# Side-chain changes in a minibinder against the metal-dependent hydrolase YfiT

This site on YfiT, a metal-dependent hydrolase from Planctomycetota, mixes aromatic rings with histidines, charged side chains and exposed loop backbone. A binder must cover the nonpolar surface while offering partners to the polar groups that it shields from water.

Target sequence: MSADQLIERYLAGPALLRQAVAGMTREQLLARPVAGKWSTLELVAHIADFEPVYLDRMKRTIAQHEPTMFSGDPDLFASKLAYHERDLEEELNLIAACRTHMGRILKTLPADAFHRCGIHTENGPMTLEKILTNIANHIPHHLPFVQEKRQALGV

Starting sequence of the 92-residue binder: GLTRAEKIFDKLYGIVDLLVTTGDFSSMELDEIIQKAGKHLANLPNKKIRKYVRQGMKEHAKKNPDYKKLKKILRKLYKPMKKEYKRLQKAR

Computed backbone of the complex, before any changes:
Amino acid sequence: MSADQLIERYLAGPALLRQAVAGMTREQLLARPVAGKWSTLELVAHIADFEPVYLDRMKRTIAQHEPTMFSGDPDLFASKLAYHERDLEEELNLIAACRTHMGRILKTLPADAFHRCGIHTENGPMTLEKILTNIANHIPHHLPFVQEKRQALGV
Amino acid sequence: GLTRAEKIFDKLYGIVDLLVTTGDFSSMELDEIIQKAGKHLANLPNKKIRKYVRQGMKEHAKKNPDYKKLKKILRKLYKPMKKEYKRLQKAR
Repeated sequence: MSADQLIERYLAGPALLRQAVAGMTREQLLARPVAGKWSTLELVAHIADFEPVYLDRMKRTIAQHEPTMFSGDPDLFASKLAYHERDLEEELNLIAACRTHMGRILKTLPADAFHRCGIHTENGPMTLEKILTNIANHIPHHLPFVQEKRQALGV
Repeated sequence: GLTRAEKIFDKLYGIVDLLVTTGDFSSMELDEIIQKAGKHLANLPNKKIRKYVRQGMKEHAKKNPDYKKLKKILRKLYKPMKKEYKRLQKAR
């Protein structure tokens, strides 16, 4: 997949998520209809929390030589960062703003910039191309889980 | 077109690649990928892949699974899956 195709996929993600959660009430967003899995609101908050993480990873990989990228902990974030208090529209707006902002930067880059590496503390070297691929796929990865919750709720 | 087994493998590889290379996957995602891979164990194309999936299934079946160990197993599974995925892509 070309850098342009990856950027296009990355920028399309927020609209797909917004469509996937459209029309859900607060009660439905907070419900955990699938045993052992997050609510829809928690899932959206998880996506939103990793947007700034990936902004930092991508920006540092562009700007610095082999920057350190620390691993995140999604379970710890979900338990400690008030996921049940989140506001759906605020989270969706954060996601969209992060990607619009970063997309503008990514579009300026020469092709060889996508070969630059950051160093993930657990996974070692990762190219900007791979970092972008991972965040571009993050929303598509979660869309089936939203659909599963909607199906369980009958909505 | 792709066979049913190839479609299953491609989907599983895509999930494992995302989870391993981000390094930021939840215990729920780990549970789900091990269960899904285990469901299709007999259809996986490679003895080494099946071995690591079987190891993950055994750990996941414990009363108190060690998620640090499950993460290591998933990372070990990634390399043979990536090699097999590249081989299949060349054949297409």

All structures and effects on binding are computed predictions, not measurements. Each design is compared with the parent sequence, meaning the best one so far, and its changes are carried forward only where stated. Residues belong to the binder unless marked as the target's.

## 1. D24E

D24, in the loop after helix 1, touches target F50, forms a salt bridge with target R57 and hydrogen-bonds to the backbone of target G72. The predicted affinity of D24E is similar to that of the parent sequence. Glutamate keeps the first two contacts and trades the backbone bond for a bond to target Y54 and contact with target P74, apparently an even exchange.

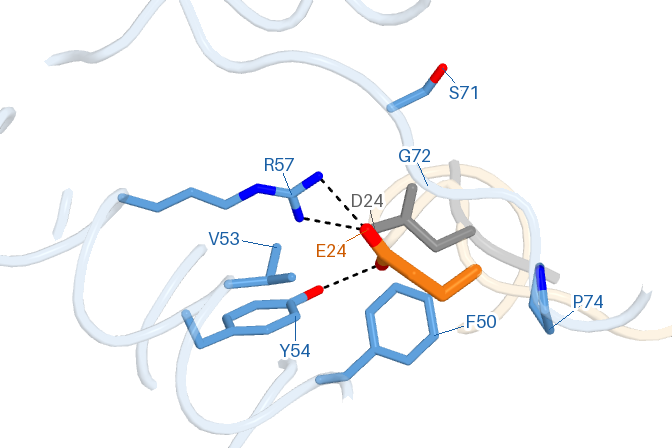
D24E, with the old side chain gray, the new one orange, and target residues including F50, Y54 and R57 blue. Each close-up shows one of several predicted models, with close polar atoms joined by dashes; the text goes by what most predictions agree on, which may be fewer bonds.

## 2. L18P

L18, in helix 1, lies against target N134 and H141. L18P is predicted to be unfavorable for binding. The variant cannot be placed reliably on the target. Proline lacks the amide hydrogen that a helix needs, so it may distort this segment as well as remove leucine's packing.

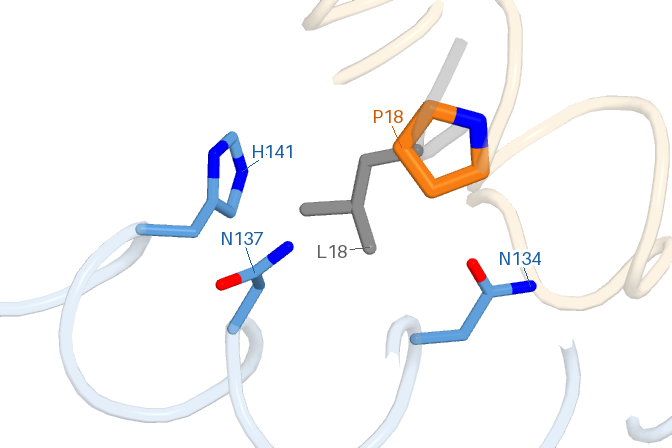
L18P beside target N134, N137 and H141.

## 3. I15N

I15, also in helix 1, has no consistent contact with the target. According to the model, I15N probably leaves recognition of the target intact. Asparagine likewise finds no steady partner, which may explain why a polar replacement is tolerated.

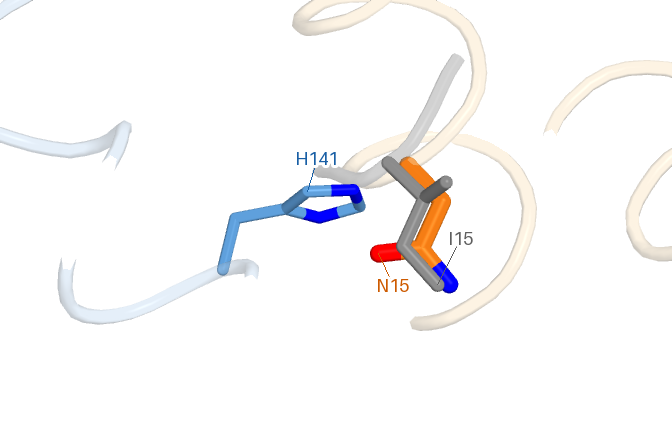
I15N shown with target H141.

## 4. L18N and E29H

L18 rests on target N134 and H141, while E29, in helix 2, hydrogen-bonds to the same histidine. The expected result of L18N with E29H is a large loss in affinity. No dependable binding geometry emerges. Both helices may lose their hold on target H141, although the two effects cannot be separated.

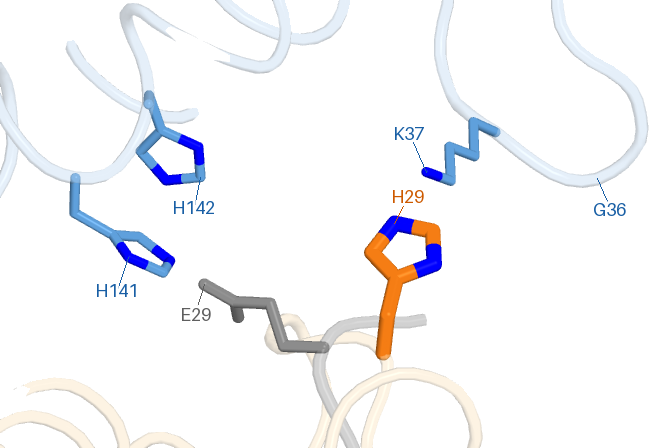
E29H, overlaid on the parent sequence's pose, with target K37, H141 and H142.

## 5. D24F and S27K

D24 contacts target F50, R57 and G72, and S27, at the start of helix 2, hydrogen-bonds to target D75 through both backbone and side chain. Together, D24F and S27K push predicted binding upward, and both are carried forward.

F24 gives up the salt bridge but nestles among target F50, V53, S71, G72, P74 and F77, while K27 keeps only the backbone bond. G23 gains a backbone hydrogen bond with target G72, and T21 meets target M126 while losing its bond to target N123. Filling a largely nonpolar pocket plausibly drives the gain, but neither change is tested alone.

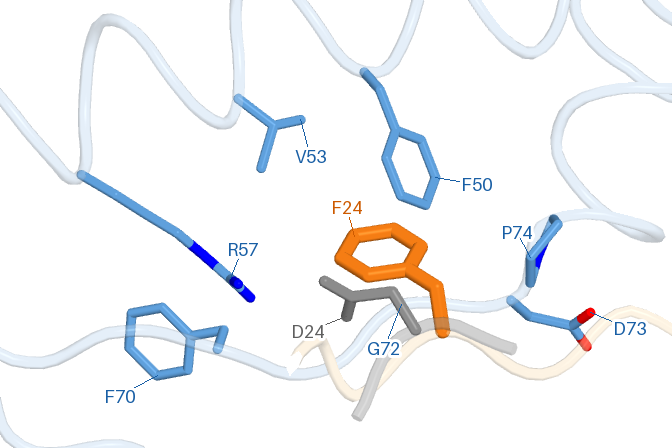
D24F among target F50, V53, R57, G72 and P74.

## 6. T21G and K27H

T21, in helix 1, touches target M126 and K130 and hydrogen-bonds to target N134. The K27 backbone bonds to target D75. With T21G and K27H, the modelled interaction loses much of its strength, and the binder's placement becomes uncertain. Glycine removes threonine's side chain and favors helices poorly, a likely cause, though the histidine may contribute.

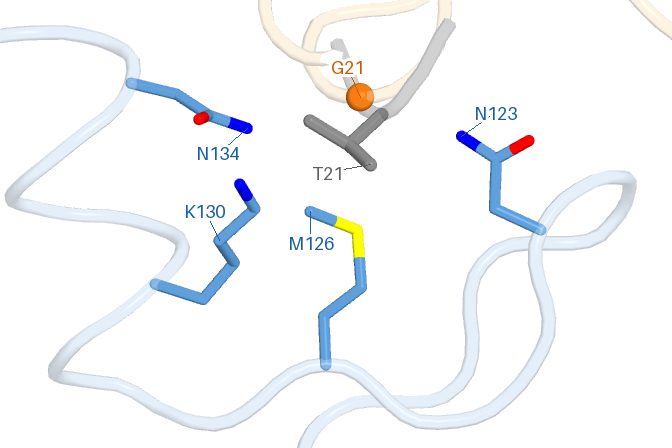
T21G with target N123, M126, K130 and N134.

## 7. E29N and R75A

E29 hydrogen-bonds to target H141, and R75, in helix 4, forms a salt bridge with target E122. Predicted affinity with E29N and R75A is far lower than for the parent sequence. The new contacts cannot be assigned. Alanine cannot form the bridge and asparagine may be too short to reach the histidine, so either change could be responsible.

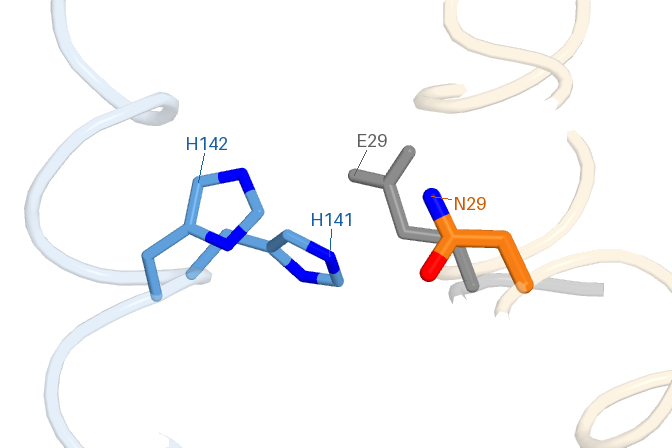
E29N beside target H141 and H142.

## 8. V20L and F24P

V20, in helix 1, makes a backbone hydrogen bond to target N123, and F24 fills the pocket beside target F50. Combining V20L with F24P is computed to be strongly unfavorable for binding. No reliable complex results. Proline probably leaves the pocket underfilled and constrains the loop, while leucine's share of the loss is unknown.

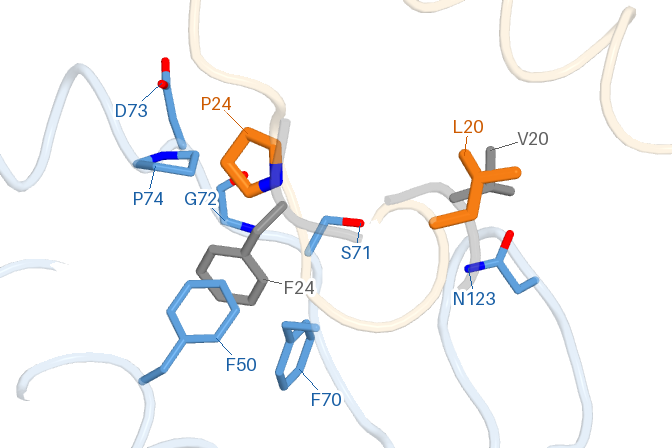
F24P and V20L, overlaid on the parent sequence's pose, with target F50, G72, P74 and N123.

## 9. D17E

D17, in helix 1, forms a salt bridge with target K130. In the model, D17E probably impairs recognition of the target severely, leaving no well-defined pose. Because the charge is unchanged, the extra methylene may upset the geometry of the pair, but the contacts do not explain so large an effect.

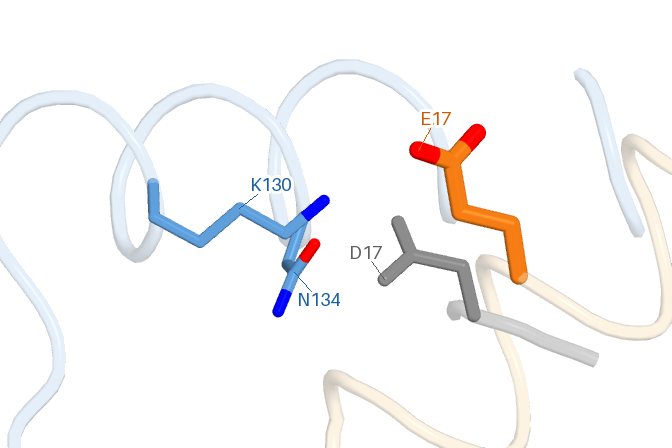
D17E with target K130 and N134.

## 10. V20Q

V20 engages target N123 only through a backbone hydrogen bond. The prediction for V20Q is a large loss in affinity, with the bound arrangement unresolved. Glutamine could make the same bond, so the contacts offer no clear reason. Valine may instead support the local structure of the binder.

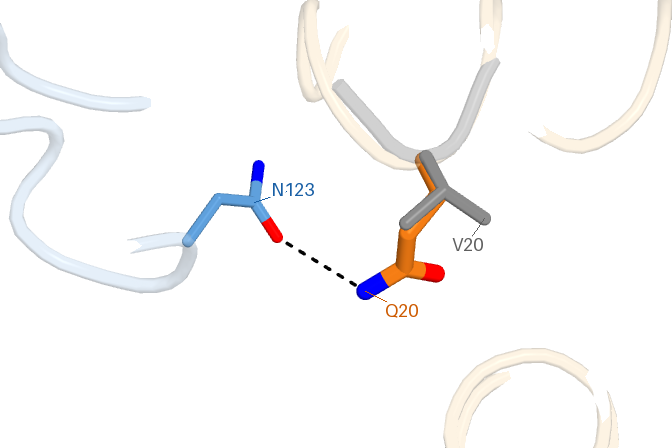
V20Q beside target N123.

## 11. E32D

E32, in helix 2, forms a salt bridge with target K37 and leans on target F145. E32D moves computed binding upward and joins the parent sequence. Aspartate keeps both contacts, while T21 no longer touches target M126. The contacts alone do not explain the gain, though a shorter side chain may lose less freedom on forming the bridge.

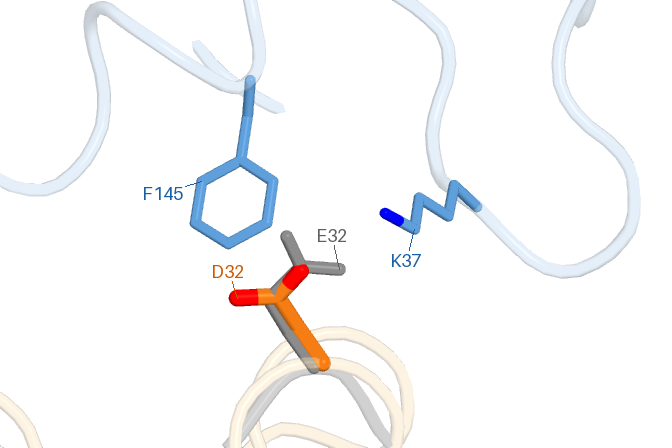
E32D with target K37 and F145.

## 12. D32N

D32 now pairs with target K37 and touches target F145. The modelled interaction of the D32N variant loses strength against the parent sequence. Asparagine retains the aromatic contact but not the salt bridge. Since the two side chains are nearly the same size, the negative charge appears to be what matters.

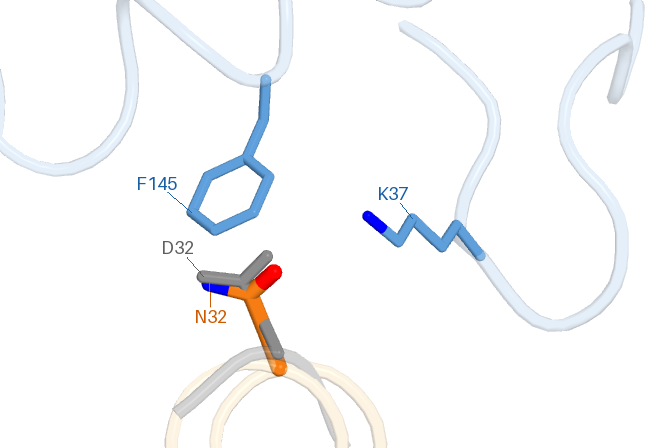
D32N with target K37 and F145.

## 13. F25S and K27G

Loop residue F25 only grazes target G72 through D75, while K27 rests against target D75 and makes a backbone bond to it. With F25S and K27G, predicted affinity is far lower. S25 brushes target P74, G27 keeps the bond but loses the packing, and M28 loses a contact with target F145. Glycine may loosen the start of helix 2, although serine could share responsibility.

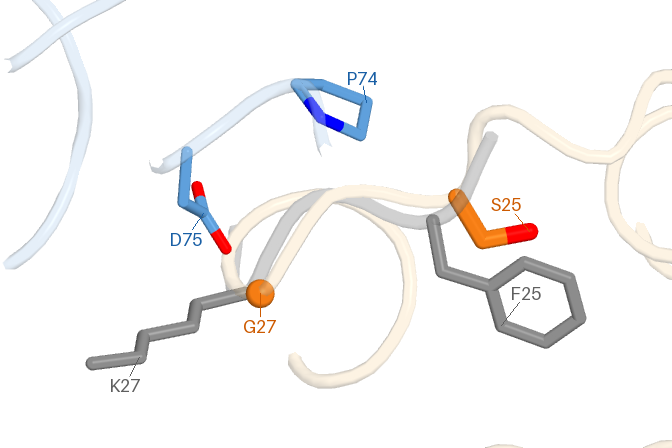
F25S and K27G beside target P74 and D75.

## 14. F25A

F25, despite its size, makes only glancing contact with the target loop around P74. F25A is predicted to be favorable for binding and is carried forward. Alanine just skims target P74, so no new contact accounts for the improvement. It may remove unneeded bulk while preserving the shape of the binder loop.

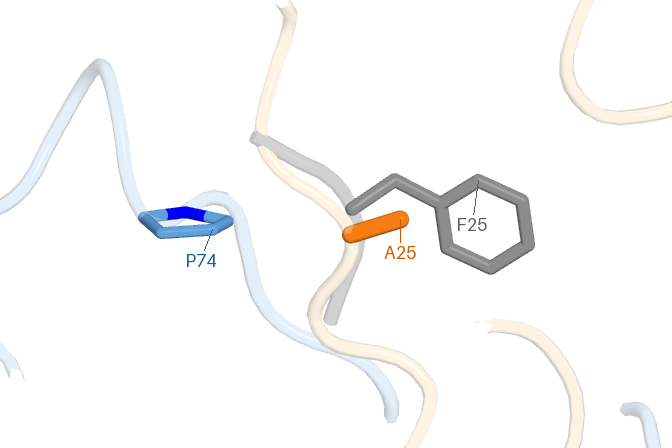
F25A beside target P74.

## 15. A25G

A25 has only marginal contact with target P74. According to the model, A25G probably causes a severe impairment in recognition. Glycine still brushes that proline, but G23 loses its backbone bond with target G72, and F24 loses contact with target S71. These neighboring losses suggest that added flexibility unsettles the loop.

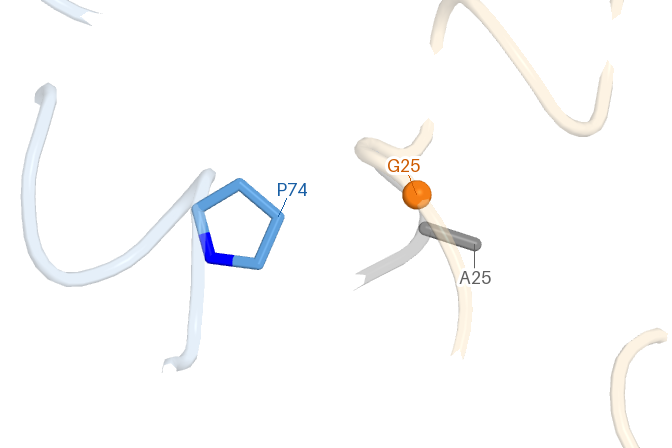
A25G beside target P74.

## 16. K27Y and D32M

K27 contacts target D75, and D32 engages target K37 and F145. K27Y with D32M is expected to bring a large loss in affinity. Y27 keeps the backbone bond and now lies against target G36 and K37, while M32 retains only target F145. T21 regains target M126, and T22 loses a contact with target F50. The missing salt bridge probably contributes, as with D32N, but the effect of tyrosine is not isolated.

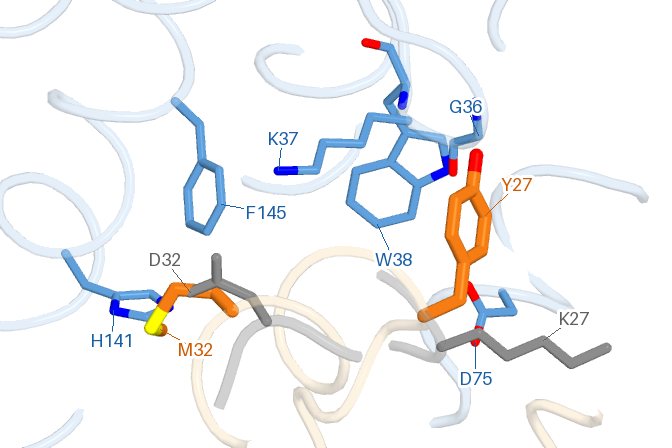
K27Y and D32M with target G36, K37, D75 and F145.

## What the predictions favor

The best sequence is design 14, which carries D24F, F25A, S27K and E32D. Its interface is modelled with confidence, and its predicted binding is far better than that of the starting sequence.

Final sequence: GLTRAEKIFDKLYGIVDLLVTTGFASKMELDDIIQKAGKHLANLPNKKIRKYVRQGMKEHAKKNPDYKKLKKILRKLYKPMKKEYKRLQKAR

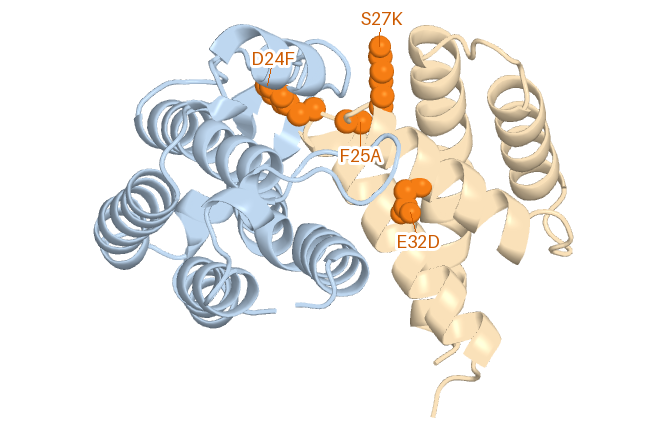
The final complex, with the target pale blue, the binder pale orange, and side chains that differ from the start as orange spheres.

The predictions favor a nonpolar center flanked by closely fitted polar contacts. In the loop, they prefer phenylalanine at position 24, facing target F50, V53 and F77, a benefit seen together with lysine at 27 beside target D75. Alanine is preferred at 25.

Helix 1 is best served by aspartate at 17 for target K130, leucine at 18 for target H141, valine at 20, and threonine at 21 for target N134. Helix 2 favors a short acid at 32 for target K37. The best design also keeps M28 against target W38, E29 bonded to target H141 and H142, and R75 paired with target E122. Of these, T21, E29 and R75 are tested only in paired changes, and M28 is never varied.

The predictions disfavor proline or glycine in the contacting helices and loop, and loss of the charge at position 32. Conservative changes need judging site by site, since glutamate and aspartate are about equivalent at 24, whereas aspartate is preferred at 17 and 32.